Student: The target is an acylphosphatase from Erysipelotrichia, with this sequence: MVRKYYIFKGRVQGVGFRFTMYREATRLNLTGWVKNLYDGDVEACIQGDEQSINRLLKAMQSGHFIRIESMDVEELEVLPSESSFEMKN

The starting design is a helical minibinder of 67 residues: SELEELYREFLRFMRRNYPDEWREYERLIREAERNPEGSRDLSREADEIFERGFRLFLRYLRRRRRR

Backbone model:
């Protein structure tokens, strides 16, 4: 179990990114949250099995409208009490 | 993958069943790309159409499976 913080850059707002991640993360039993940044980027905190996180990220790149040009990644300490994945405004 | 196929079906569903909403979505995306200063509000509006459309699509899939 790992927890990672991401900043996604590219065509990531207005393209259903948050909703897509919410659905796929929930289906993969991942926890965390996703939020649009004011500069056009998207930030997310994703916790769970590392293979499941990799599957989520691969799925995000297959969206017709979504184009991830780069991402910044930071490892965080696991938050054991977190039980859901949320869309933040 | 399964997600790619799901999105292709979603696109076809929206174009067939909600063409006016989908045309508005595409307009918002183009306008947001051309107008970075106002793009945050346009992108939020586009995401709302996408989310509503996808929920309708999922409901359509459930009904199709029941019948």
């Amino acid at each position: 179990m790992v927890r990672k913080y991401y900043i996604f850059k590219g065509r990531v707002q207005g393209v259903g990114f948050r909703f897509t991640m919410y659905r796929e993360a929930t289906r993969l039993n991942l926890t965390g949250w996703v939020k649009n940044l004011y500069d056009g980027d998207v930030e997310a905190c994703i916790q769970g099995d590392e293979q499941s996180i990799n599957r989520l990220l691969k799925a995000m790149q297959s969206g017709h409208f979504i184009r991830i040009e780069s991402m910044d990644v930071e490892e965080l300490e696991v938050l054991p009490s977190e039980s859901s994945f949320e869309m933040k405004n | 993958s399964e997600l790619e196929e799901l999105y292709r079906e979603f696109l076809r569903f929206m174009r067939r069943n909600y063409p006016d909403e989908w045309r508005e979505y595409e307009r918002l995306i183009r306008e947001a790309e051309r107008n970075p200063e106002g793009s945050r509000d346009l992108s939020r509006e586009a995401d709302e159409i996408f989310e509503r459309g996808f929920r309708l699509f999922l409901r359509y899939l459930r009904r199709r499976r029941r019948r």

Which part of the target forms the site?

Tutor: Mainly the target's Q13 to G16 loop, the helix carrying R18, F19, T20 and R23, the stretch from N36 to Y38, and the loop from G63 to F65. All structures and outcomes here are computed, and none is confirmed by measurement. Each mutant is compared with the reference, the best design so far.

Student: Would the change E51Q, in the binder's third helix, improve on the starting design?

Tutor: The start cannot be placed reliably on the target, so E51's partners are unknown. The prediction is a setback. The mutant, with one negative charge removed, has no reliable placement either, so contacts offer no explanation.

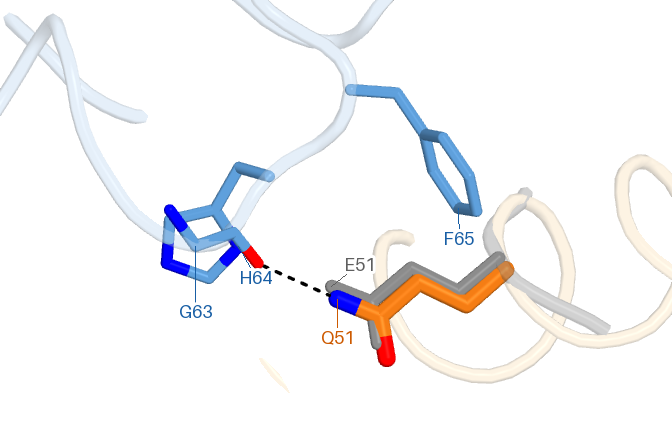
E51Q near target G63, H64 and F65 in blue, with the new side chain in orange and the overlaid old one in gray. Each close-up shows one of several predicted models, with close polar atoms joined by dashes; the text counts only contacts that most of the models share.

Student: Is F50H, next door, worth making for tighter binding?

Tutor: F50's contacts are unknown too. No, it is predicted to bind worse. Its position stays uncertain, but the more polar histidine may sacrifice useful hydrophobic surface.

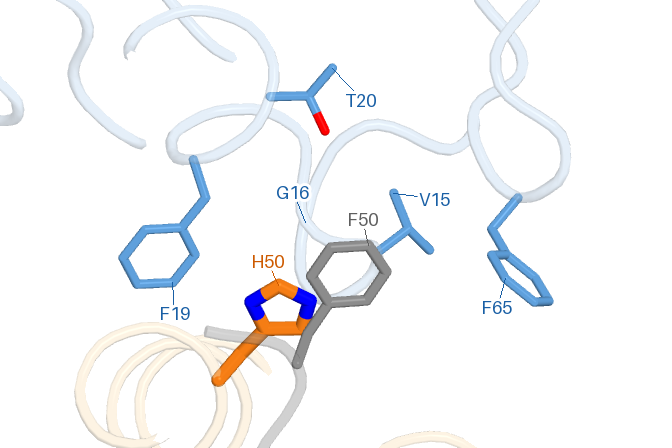
F50H with target V15, G16, F19, T20 and F65.

Student: Is L58K, further along that helix, a stronger or weaker binder?

Tutor: L58 has no dependable contacts to go on. The mutant is computed to be weaker, and remains poorly placed. Perhaps a charge is unwelcome here.

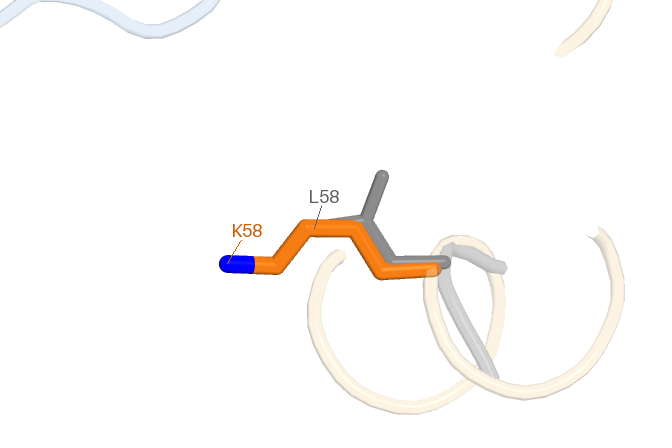
L58K with the old binder overlaid and no target residue close enough to draw.

Student: How does F50A alter the interaction?

Tutor: The predicted interaction is diminished, again without a trustworthy arrangement. Since histidine and alanine both lose, position 50 seems to prefer a large nonpolar side chain.

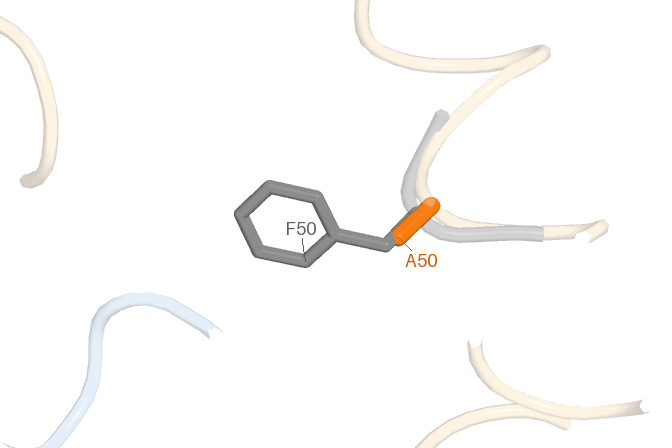
F50A with the old binder overlaid and no target residue in drawing range.

Student: Where does E2S, in the first helix, belong: stronger, weaker or unchanged?

Tutor: E2's partners are unresolved. Predicted binding is unchanged, so the reference stays. The placement is still doubtful, and this glutamate's charge appears to matter little.

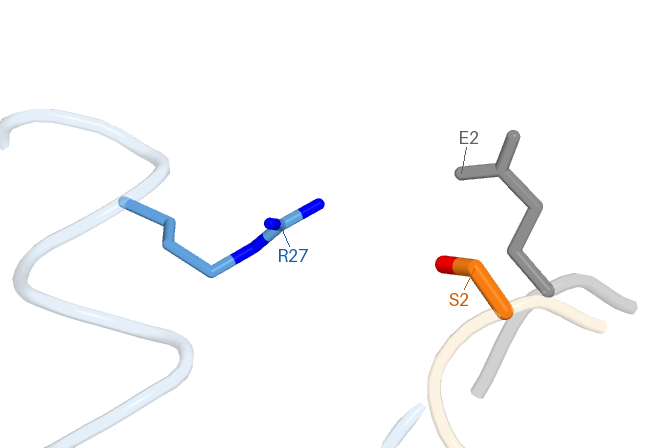
E2S with target R27.

Student: With L58R, would the complex be more or less stable?

Tutor: Less stable, as modelled, and still not clearly positioned. Both lysine and arginine lose to leucine, suggesting that position 58 favors hydrophobic character over positive charge.

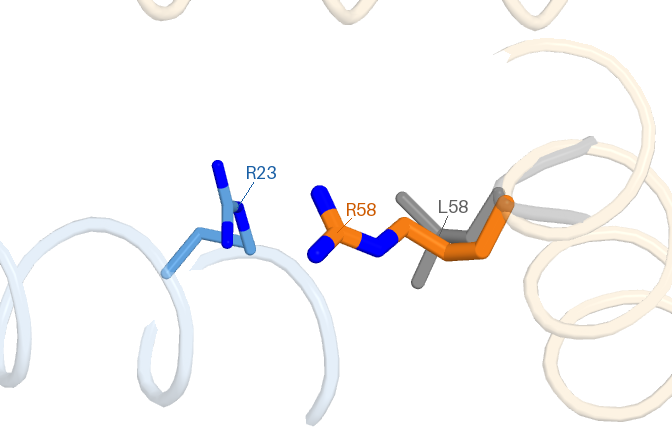
L58R near target R23, with the old binder overlaid.

Student: Would L3M, in the first helix, improve on the reference?

Tutor: L3's contacts are also undetermined. The prediction is a sideways move, so leucine stays. The mutant has no settled placement, though flexible, nonpolar methionine may be a fair substitute.

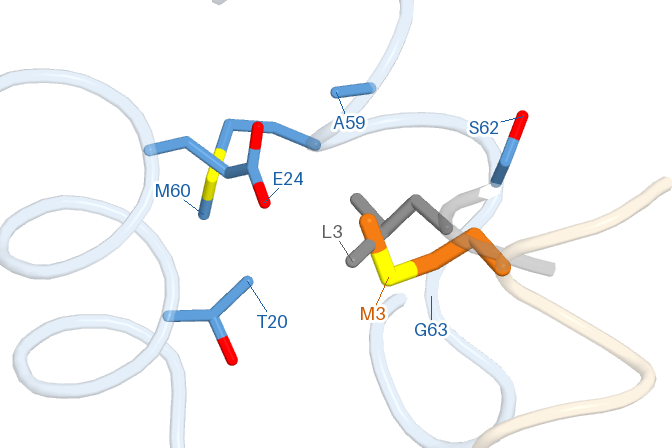
L3M with target T20, E24, A59 and G63.

Student: Is E4R, beside it, worth making?

Tutor: E4 has no assignable partners. Yes, it is predicted to bind better, and it becomes the reference. The binder now has a credible placement, with R4 just grazing target S62. So slight a contact does not explain the gain.

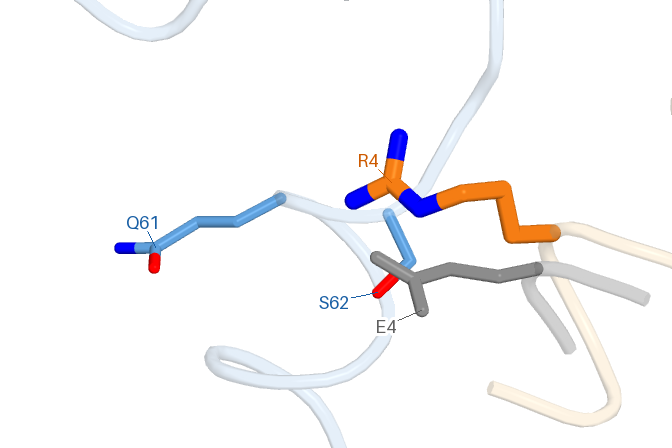
E4R with target Q61 and S62.

Student: On that background, is L3I stronger or weaker?

Tutor: L3 rests against target A59. The mutant is predicted to be far weaker, and loses its clear placement. Since methionine is tolerated in the starting design, shape may be the issue: isoleucine branches next to the backbone and suits helices less well.

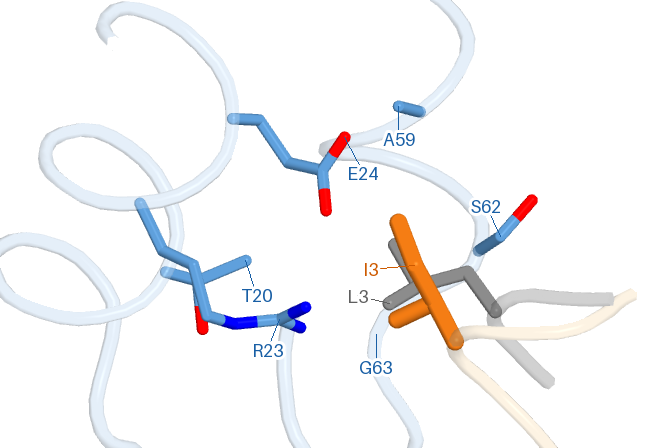
L3I with target T20, R23, A59 and S62.

Student: What does F54H, in the third helix, do to the interaction?

Tutor: F54 lies against target F19 and R23. The computed interaction is greatly diminished, with no dependable arrangement left. Phenylalanine probably covers the target's ring and arginine stalk better than the smaller, polar histidine can.

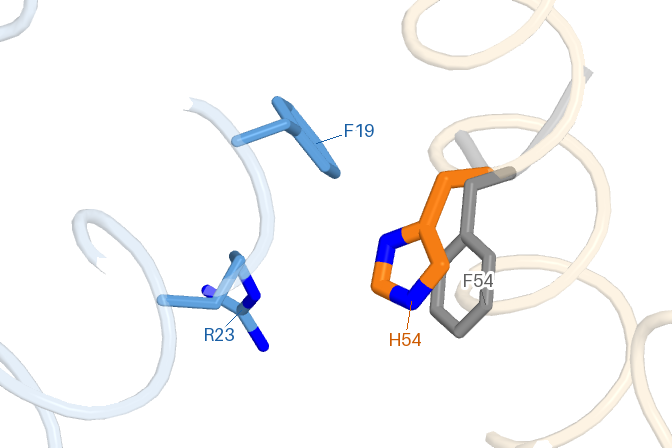
F54H with target F19 and R23.

Student: How would you classify R4N?

Tutor: R4 only brushes target S62. The prediction is a much weaker binder whose position becomes uncertain. Contacts hardly account for that, but asparagine's poor fit to helices might.

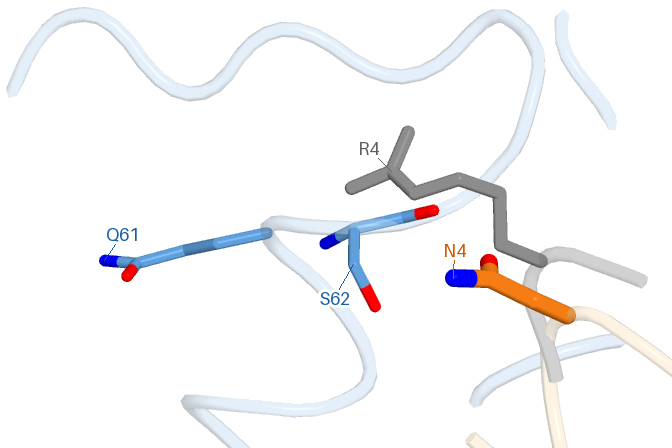
R4N with target Q61 and S62.

Student: Would R40Y, early in the third helix, make the complex more or less stable?

Tutor: R40 leans on target Y38. The complex is predicted to be far more stable, and this mutant becomes the reference. Y40 reaches target N36 and L37 as well as Y38, while binder E51 gains contact with target M87. The broad ring probably fits this patch better than a flexible, charged chain.

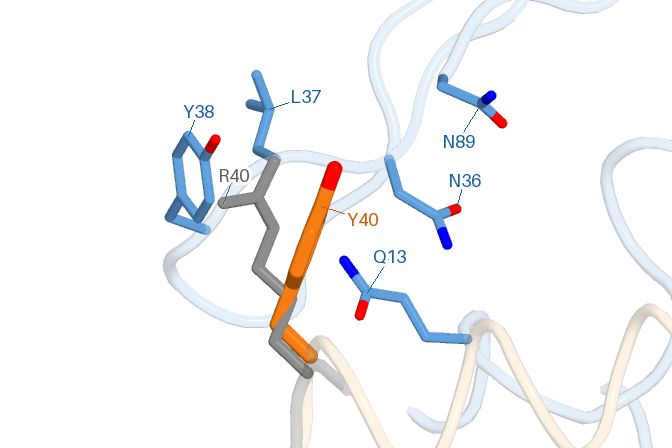
R40Y with target N36, L37 and Y38.

Student: Would Y40I be an improvement on that?

Tutor: Y40 spans target N36 to Y38. No, a large setback is predicted, and the binder's placement becomes unreliable. Hydrophobicity alone seems insufficient, so tyrosine's reach or flat shape likely matters.

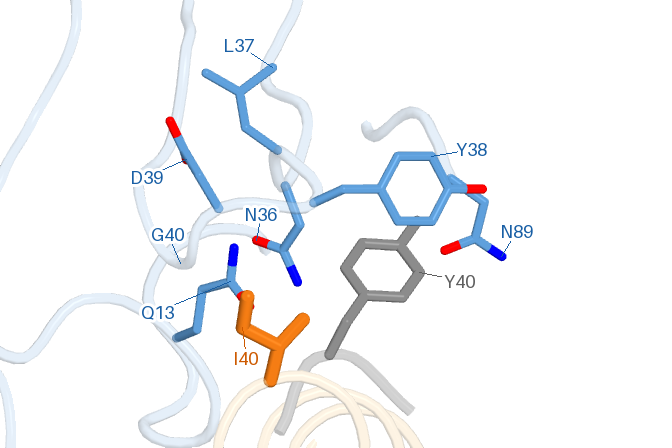
Y40I with target Q13, N36, L37 and Y38.

Student: Is Y7E, in the first helix, worth making for tighter binding?

Tutor: Y7 hydrogen-bonds to target T20 and sits against T20 and H64. Yes, tighter binding is expected, and the change joins E4R and R40Y in the reference. E7 hydrogen-bonds to the backbone of target H64 and touches H64 and F65.

Its neighbors adjust too. Binder R4 gains a hydrogen bond to the target's G63 backbone, L3 trades target A59 for T20 and G63, and L11 loses its packing against target H64 and F65. The gain may come from the helix settling differently against this loop.

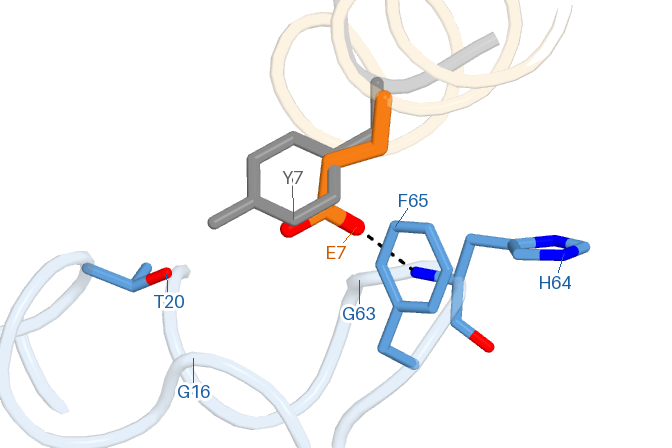
Y7E with target T20, G63, H64 and F65.

Student: Is R4E, which restores the original residue, stronger or weaker?

Tutor: R4 now bonds to the target's G63 backbone and contacts H64. Neither: predicted binding is equivalent, so R4 stays. E4 keeps the H64 contact without the hydrogen bond. Arginine's earlier advantage apparently depends on context, fading once Y40 and E7 are present.

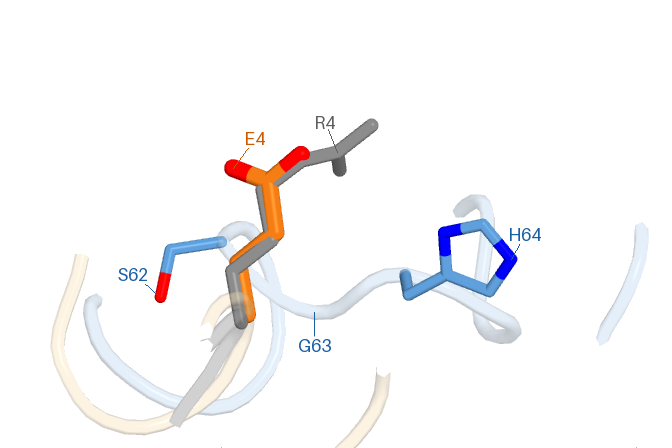
R4E with target S62, G63 and H64.

Student: How does L11F, further along the first helix, alter the interaction?

Tutor: L11 makes only glancing contact with target H64. The predicted interaction is sharply diminished. F11 does press against target H64 and F65, and binder Y25 also reaches F65. But E7 exchanges target F65 for G63, R4 loses its hydrogen bond, and L3 slips from target G63 back to A59. The bulky ring probably disturbs the helix's fit, so new contacts need not mean a better design.

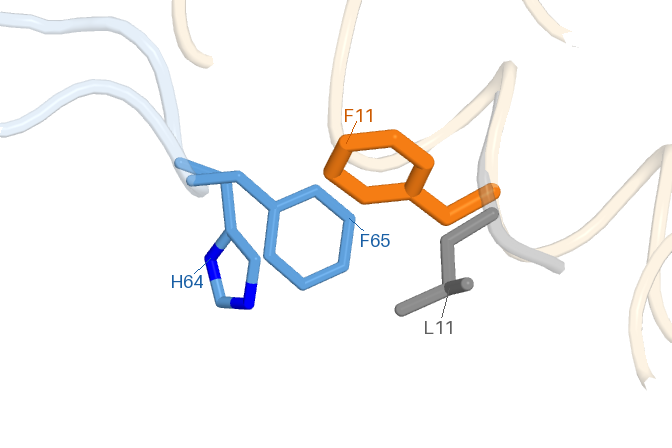
L11F with target H64 and F65.

Student: Which design comes out best overall?

Tutor: The one carrying E4R, Y7E and R40Y. It is predicted to bind far better than the start, with a confidently modelled interface: SELRELEREFLRFMRRNYPDEWREYERLIREAERNPEGSYDLSREADEIFERGFRLFLRYLRRRRRR

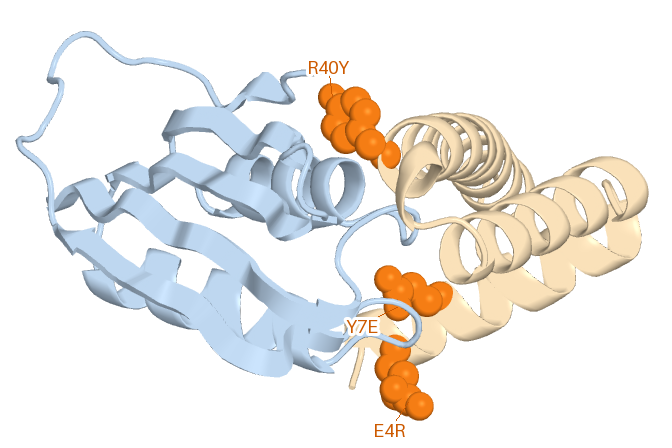
The final complex, with the target in pale blue, the binder in pale orange and the side chains changed from the start as orange spheres.

Student: So what does this target want from a binder?

Tutor: The predictions favor large aromatic or nonpolar side chains along the binder's third helix: Y40 against target N36 to Y38, F50 against V15, G16 and F65, F54 against F19 and R23, and L58 against R23. Among them, binder D47 hydrogen-bonds to the target's G14 to G16 backbone and forms a salt bridge with R18, although no mutant tests its importance.

On the first helix, they favor leucine at 3, or perhaps methionine, and glutamate at 7 to meet the target's H64 backbone. With E7 and Y40 in place, position 4 accepts arginine or glutamate.

They argue against isoleucine at 3 or 40, asparagine at 4, a bulky phenylalanine at 11, glutamine at 51, smaller or more polar residues at 50 and 54, and positive charge at 58.